Target, an ester cyclase from Actinomycetes: MKQPNGVAQIGEFRRAVPDYDVVHEDFVVGEDRVAVRNTVSGTHQGAFLGFEPTGRRITMRTLDIHQVRDGRIVATWHLEDYGGLLAQLSAPAGAAVPGAWA

Starting nanobody (VHH): QVQLQESGGGLVQAGSSLRLACAATGSGFSIVLAGWYRQAPGKQRGMVAIILSNGRPFYADSVKGRFTISRDNAKNTVYLQMNSLKPEDTATYYCHALAQFRDEYGLYEDFYWGQGTQVTVSS

Structure prediction before any mutation:
Amino acid sequence: MKQPNGVAQIGEFRRAVPDYDVVHEDFVVGEDRVAVRNTVSGTHQGAFLGFEPTGRRITMRTLDIHQVRDGRIVATWHLEDYGGLLAQLSAPAGAAVPGAWA
Amino acid sequence: QVQLQESGGGLVQAGSSLRLACAATGSGFSIVLAGWYRQAPGKQRGMVAIILSNGRPFYADSVKGRFTISRDNAKNTVYLQMNSLKPEDTATYYCHALAQFRDEYGLYEDFYWGQGTQVTVSS
Repeated sequence: MKQPNGVAQIGEFRRAVPDYDVVHEDFVVGEDRVAVRNTVSGTHQGAFLGFEPTGRRITMRTLDIHQVRDGRIVATWHLEDYGGLLAQLSAPAGAAVPGAWA
Repeated sequence: QVQLQESGGGLVQAGSSLRLACAATGSGFSIVLAGWYRQAPGKQRGMVAIILSNGRPFYADSVKGRFTISRDNAKNTVYLQMNSLKPEDTATYYCHALAQFRDEYGLYEDFYWGQGTQVTVSS
């Protein structure tokens, strides 16, 4: 199944973080659903959400829960940790900021 | 589709207050995050404030303590209370929001911009 993200978000993010990568950290499989815990990461090389590029590595944590029936996804719950991302973008250079899973 | 409509701009004296509102209209959406950005002539558009769906705010250093962002999820409206206005706050203020849609095929997100509202602060 193709799940398109908003064109403006994807384009803006990819331009700002051209080397982005997604790591699927965890899969939890239940009777009728799969939960996926992800880390999106890359180098902040362009302006994003009004923040000028910092050159630092940044991460965004995401979660998905897919409900599956007969091999098909019938519902999806999706969460993006913009709070963690904004904390990274607004932090002073060299400051340690939370962006990792607990 | 979502449409964003700003209101509340105007011409005021330094030290005054204004309250901007950004009303989001459409069907089948929720706002993941929203914010206010501003652009003065000859300058790049810069972040003023961002608010997450849970109400957590982020502010540019230049407005901390003077501006307050808030949201009313029932009305799909985001507010910017601007106190102690200065001439350097003069700009066109734009609403920007990430809206999430759900349909029979899944979940989609897209960013939307408003048309802008002018704020002019005279000395």

The site included a target helix bearing Tyr82, Gly83 and Leu86, a loop around Leu49, a strand bearing Thr76 and His78, and the nearby N-terminal stretch. Numbering is sequential along each chain, not by an antibody scheme. All structures and binding changes here were computed, and none was measured. Each variant carried mutations in the nanobody and was compared with the working design, the best one up to that point.

## Variant 1: positions 58 and 102

Phenylalanine 58 to tyrosine was paired with arginine 102 to lysine. In CDR2, Phe58 had rested against target Gly83 and Leu86, while Arg102 in CDR3 had hydrogen-bonded to the backbone of target Thr76.

The result was a predicted loss, and the variant could not be placed reliably. A hydroxyl beside a nonpolar patch or the missing guanidinium group could have been responsible.

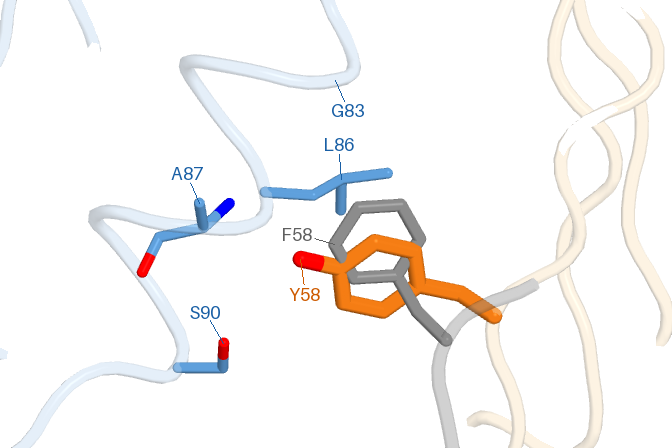
Phenylalanine 58 to tyrosine, with the old side chain in gray, the new in orange, and target Gly83, Leu86, Ala87 and Ser90 in blue. Only one of the repeated predictions is pictured each time, with dashes for its possible hydrogen bonds; only those that persist from model to model count as bonds in the text.

## Variant 2: positions 57 and 109

This variant combined proline 57 to alanine with glutamate 109 to tyrosine. Pro57 in CDR2 had made no consistent contact, and Glu109 in CDR3 had sat near the like charge of target Glu80.

Binding was predicted to be much weaker, with no dependable model of the complex. Any relief of charge repulsion may have been outweighed by the ring's bulk or a looser CDR2.

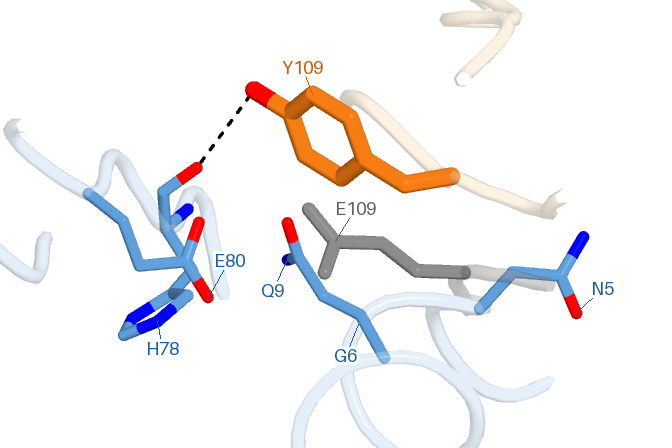
Glutamate 109 to tyrosine, near target Gln9, His78 and Glu80.

## Variant 3: positions 33 and 58

Leucine 33 to glycine came with phenylalanine 58 to arginine. Leu33 in CDR1 had touched target Tyr82, and Phe58 had covered target Gly83 and Leu86.

A large predicted loss followed, and the binding mode became uncertain. Both mutations plausibly removed hydrophobic cover from the helix.

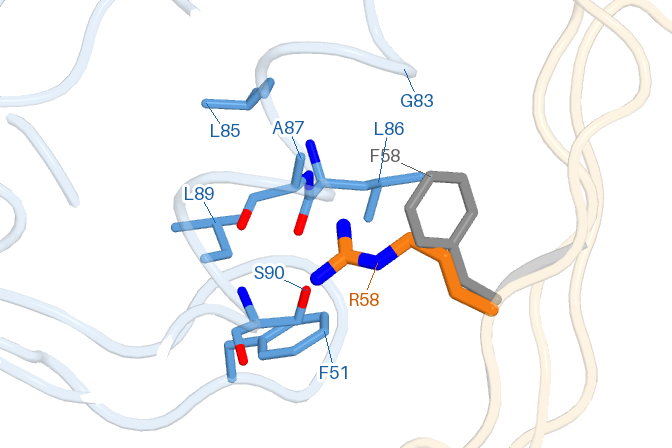
Phenylalanine 58 to arginine, overlaid on the earlier pose beside target Gly83, Leu86 and Ala87.

## Variant 4: position 96

The single mutation was histidine 96 to isoleucine, at the base of CDR3, where the histidine had only grazed target Leu49.

It was predicted to impair binding severely and left no trustworthy pose. So faint a contact did not explain this, though His96 may have supported the loop's shape.

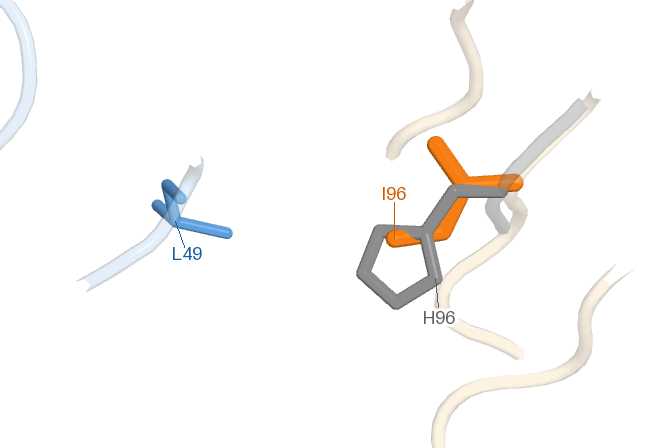
Histidine 96 to isoleucine, overlaid on the earlier pose beside target Leu49.

## Variant 5: positions 58 and 111

Phenylalanine 58 to tryptophan was joined by phenylalanine 111 to leucine. Phe58 had lain on target Gly83 and Leu86, and Phe111 in CDR3 on target Leu49.

The variant was predicted to bind far more weakly, and its placement was unresolved. Leucine may have filled less of the space by Leu49, but this pair alone could not assign the cause.

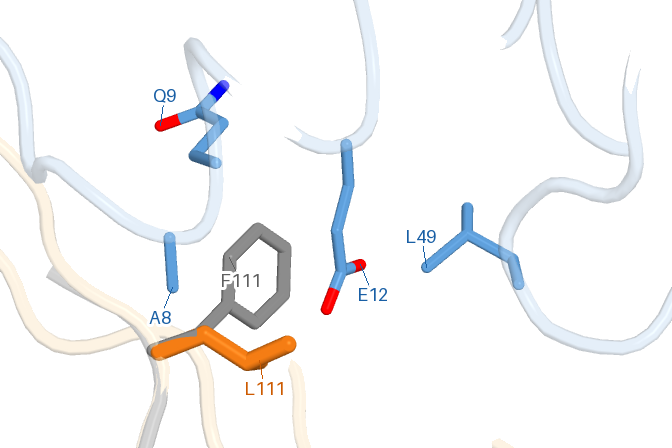
Phenylalanine 111 to leucine, overlaid on the earlier pose among target Gln9, Glu12 and Leu49.

## Variant 6: positions 58 and 105

Here phenylalanine 58 to tryptophan accompanied tyrosine 105 to glutamate. Phe58 had contacted target Gly83 and Leu86, whereas Tyr105 in CDR3 had no regular partner.

This gave a predicted gain and became the working design. Trp58 kept the helix contacts, nanobody Leu52 reached target Leu86, and Glu105 brushed target Lys2. A larger ring or an acid near the lysine could have helped. Since tryptophan was tolerated here, Leu111 became the likelier cause of the previous loss.

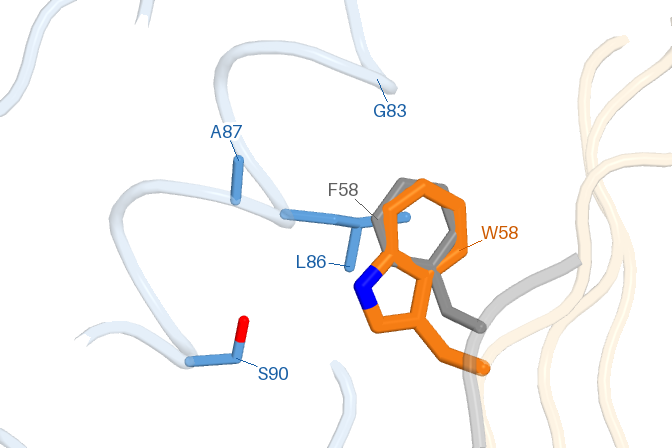
Phenylalanine 58 to tryptophan, beside target Gly83, Leu86, Ala87 and Ser90.

## Variant 7: positions 100 and 109

Two CDR3 mutations were combined, glutamine 100 to arginine and glutamate 109 to tyrosine. Gln100 had hydrogen-bonded to the backbone of target His78, and Glu109 had remained near target Glu80.

The predicted loss was large, with no convincing pose. Two bulkier residues may have crowded the strand and disrupted the hydrogen bond.

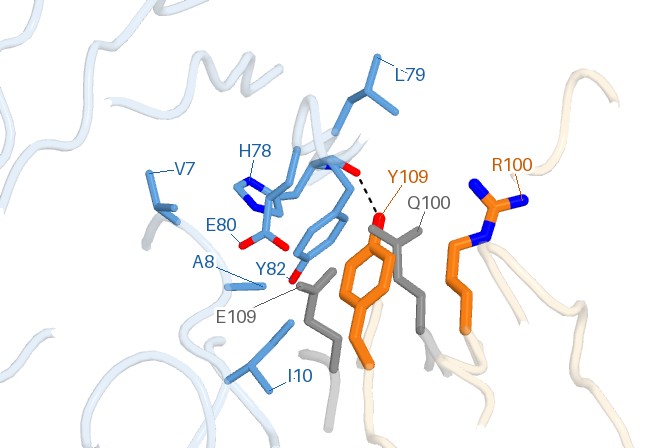
Glutamine 100 to arginine and glutamate 109 to tyrosine, near target His78, Glu80 and Tyr82.

## Variant 8: positions 32 and 109

Valine 32 to proline was tested with glutamate 109 to phenylalanine. Val32 in CDR1 had leaned on target Tyr82, and Glu109 had neighbored target Glu80.

Predicted binding fell sharply, and no arrangement was well supported. Proline may have distorted CDR1. Every variant with a ring at 109 had also lost ground, suggesting a poor fit, although each carried a second mutation.

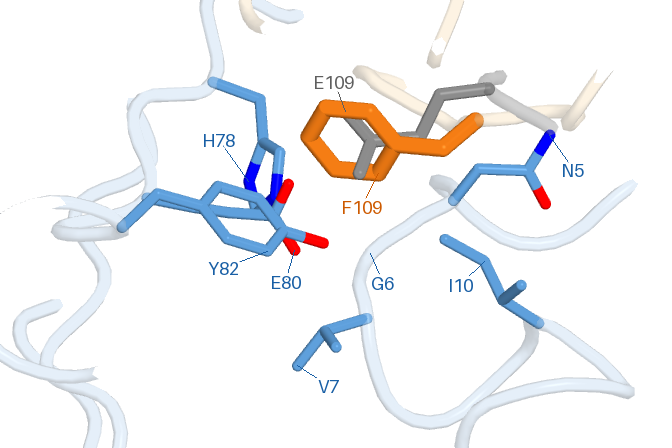
Glutamate 109 to phenylalanine, overlaid on the earlier pose near target His78, Glu80 and Tyr82.

## Variant 9: positions 50 and 100

Isoleucine 50 to leucine went with glutamine 100 to aspartate. Ile50 in CDR2 had met target Leu86, and Gln100 had bonded to the backbone of target His78.

Together they were predicted to impair binding greatly, leaving the pose in doubt. Aspartate is shorter and lacks glutamine's side-chain donor, so the bond may have been lost, while leucine's different branching could also have mattered.

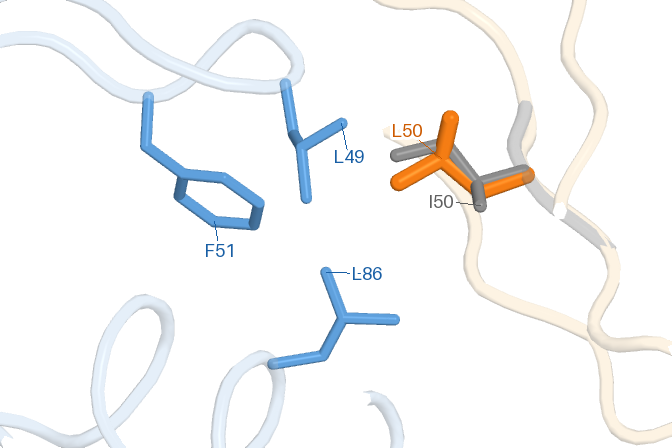
Isoleucine 50 to leucine, beside target Leu49, Phe51 and Leu86.

## Variant 10: position 110

Aspartate 110 to tyrosine changed a CDR3 residue that had made only glancing contact with target Ile10.

The variant was predicted to bind more tightly and became the working design. Tyr110 lay against target Gln3, Gly6, Val7 and Ala8. Elsewhere, nanobody Trp58, Leu98 and Phe101 picked up target Ala87, Gln9 and Gln3, respectively, while nanobody Phe111 left target Ile10. The broad ring probably gave the N-terminal stretch a surface to settle against, which a small acid could not.

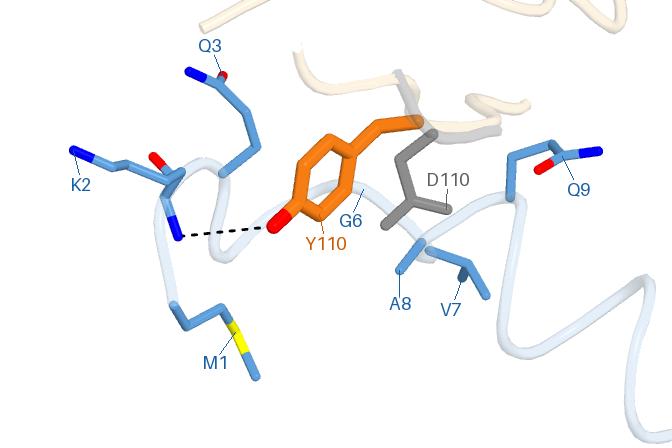
Aspartate 110 to tyrosine, along target Gln3, Gly6, Val7 and Ala8.

## Variant 11: position 33

Leucine 33 to isoleucine altered a CDR1 side chain that by then spanned target Leu49 and Tyr82.

It brought a large predicted loss. Ile33 retained Tyr82 but no longer reached Leu49. Branching closer to the backbone apparently kept it from bridging the loop and helix, despite its similar size and hydrophobicity.

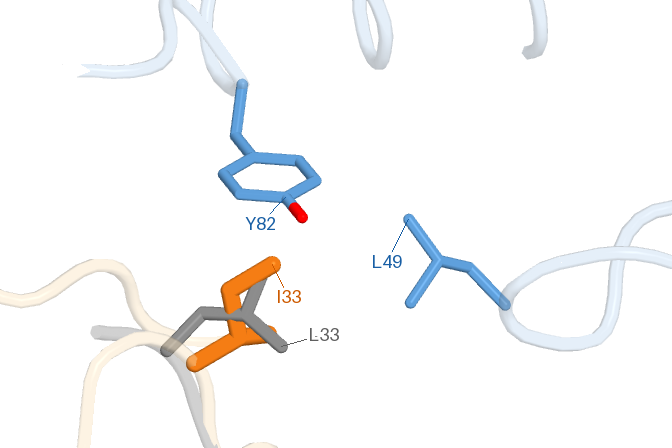
Leucine 33 to isoleucine, with target Leu49 and Tyr82.

## Variant 12: position 101

The mutation was phenylalanine 101 to serine in CDR3, where the ring had rested on target Gln3.

Much weaker binding was predicted, without a reliable complex. Serine was probably too small to support the N-terminal stretch.

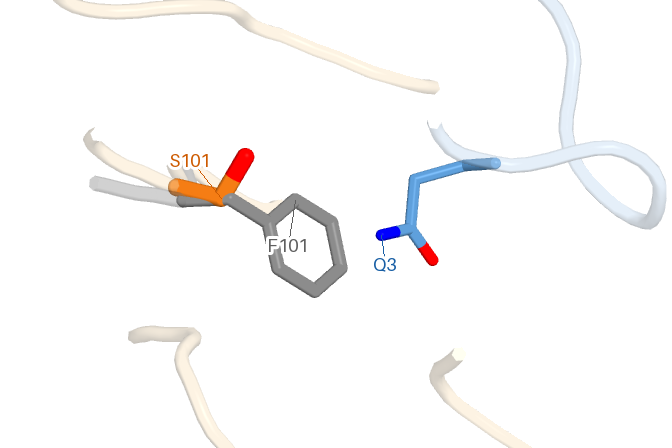
Phenylalanine 101 to serine, overlaid on the earlier pose beside target Gln3.

## Variant 13: positions 33 and 111

Leucine 33 to glutamate was combined with phenylalanine 111 to alanine. Leu33 had bridged target Leu49 and Tyr82. Phe111 had nestled among target Gln9, Glu12, Phe48 and Leu49, its backbone hydrogen-bonded to that of target Val7.

The pair produced a large predicted loss and could not be positioned with confidence. A charge among nonpolar groups and a cavity in place of the ring were both plausible causes.

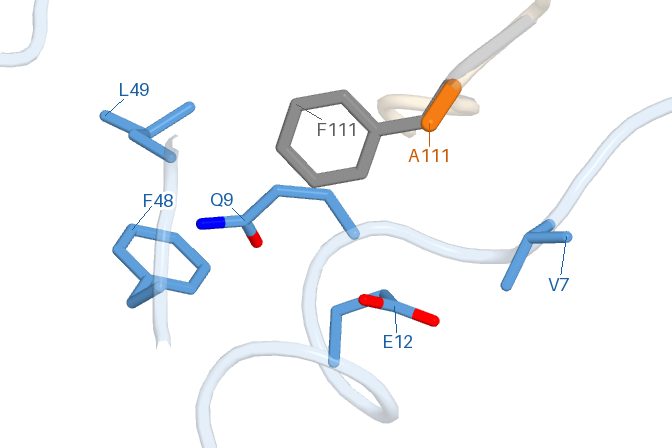
Phenylalanine 111 to alanine, overlaid on the earlier pose among target Val7, Gln9, Glu12, Phe48 and Leu49.

## Variant 14: position 107

Leucine 107 to phenylalanine changed a CDR3 residue that had lain against target His78.

This was predicted to improve binding and was carried into the working design. Phe107 covered both Thr76 and His78 of the target, and nanobody Gln100 regained its hydrogen bond to the His78 backbone, which had lapsed. The flat ring likely suited the strand's surface and steadied the loop.

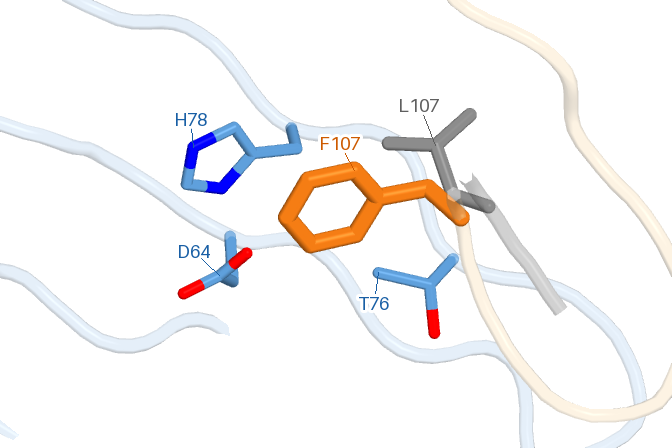
Leucine 107 to phenylalanine, beside target Asp64, Thr76 and His78.

## Variant 15: positions 98 and 108

Leucine 98 to valine came with tyrosine 108 to phenylalanine, both in CDR3. Leu98 had touched target Gln9 and Tyr82, and Tyr108 had lain against target Lys2 and hydrogen-bonded to it.

The variant was predicted to bind much more weakly. Val98 hardly reached Tyr82, Phe108 shifted to target Met1, and nanobody Asp103 lost its salt bridge to Lys2. Nanobody Tyr37 gained contact with target Gly50, and nanobody Glu109 a hydrogen bond to Tyr82, evidently without compensating. The shorter side chain, the missing hydroxyl or both may have been responsible.

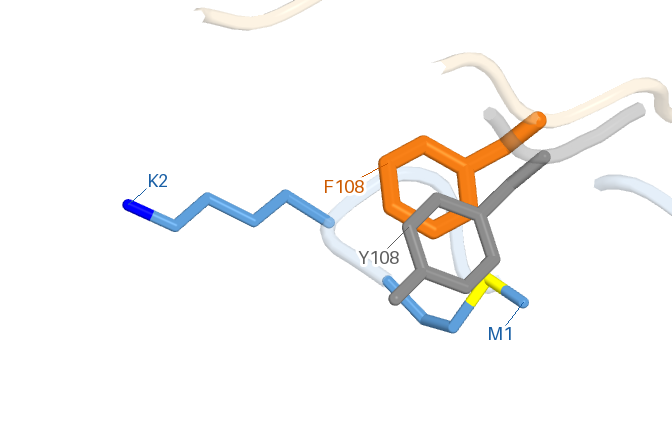
Tyrosine 108 to phenylalanine, beside target Met1 and Lys2.

## Variant 16: position 101

Phenylalanine 101 to serine was tried again, now with Phe107 present. Phe101 had still been touching target Gln3.

The outcome was again a large predicted loss. Ser101 made no lasting contact with the target, supporting the inference that this position needed a large side chain.

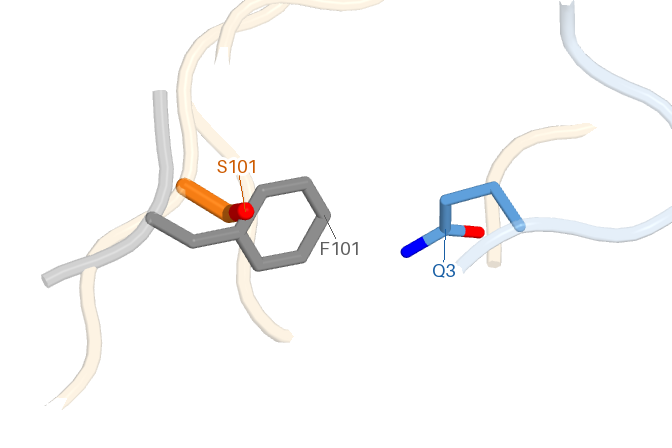
Phenylalanine 101 to serine, beside target Gln3.

## Variant 17: positions 52 and 58

In CDR2, leucine 52 to threonine was paired with tryptophan 58 to phenylalanine. Leu52 had contacted target Tyr82 and Leu86, and Trp58 had contacted target Leu86 and Ala87.

Tighter binding was predicted, and this became the working design. Thr52 kept only Tyr82, Phe58 covered Gly83, Leu86 and Ala87, and nanobody Arg56 reached Gly83. The smaller residues may have let CDR2 sit closer to the helix, though their contributions were not separated.

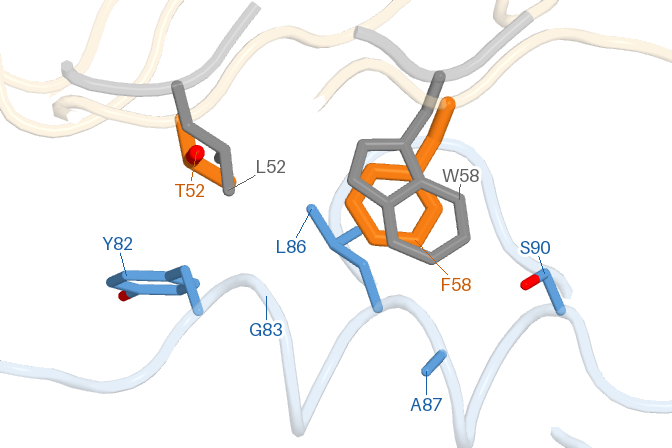
Leucine 52 to threonine and tryptophan 58 to phenylalanine, along target Tyr82, Gly83, Leu86 and Ala87.

## The resulting design

Best design overall: QVQLQESGGGLVQAGSSLRLACAATGSGFSIVLAGWYRQAPGKQRGMVAIITSNGRPFYADSVKGRFTISRDNAKNTVYLQMNSLKPEDTATYYCHALAQFRDEEGFYEYFYWGQGTQVTVSS

It retained leucine 52 to threonine, tyrosine 105 to glutamate, leucine 107 to phenylalanine and aspartate 110 to tyrosine, with position 58 back at phenylalanine. It was predicted to bind far more tightly than the starting nanobody, through a confidently modelled interface.

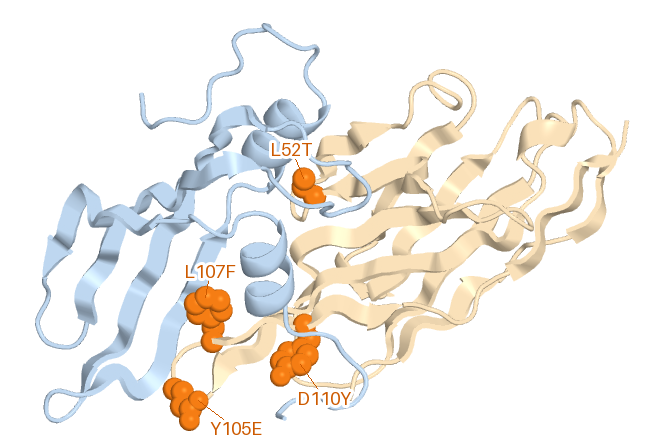
The whole complex, with the target in pale blue, the nanobody in pale orange and the side chains that differ from the start as orange spheres.

## What the target favored

The predictions favored aromatic CDR3 residues against the target's N-terminal stretch and strand. Single mutations supported Tyr110 along target Gln3 to Ala8, Phe101 on target Gln3, and Phe107 over target Thr76 and His78. Polar contacts accompanied them: nanobody Asp103 and Glu105 formed salt bridges with target Lys2, Tyr108 hydrogen-bonded to target Gln3, and Gln100 to the backbone of target His78.

Around target Leu49, Tyr82 and Leu86, the predictions favored closely fitted hydrophobic side chains. The clearest case was nanobody Leu33, where even isoleucine was costly. The best design also kept Val32, Ile50, Phe58, Leu98 and Phe111 here and added the small Thr52, although these were tested only in pairs.

The predictions argued against serine at nanobody position 101 and isoleucine at 33 or 96. With less certainty, they disfavored shrinking 98 or 111, replacing Gln100 with a charged residue, and putting a ring at 109. Nanobody Glu109 stayed near target Glu80 in the best design, so an apparent charge clash was not enough reason to replace a residue.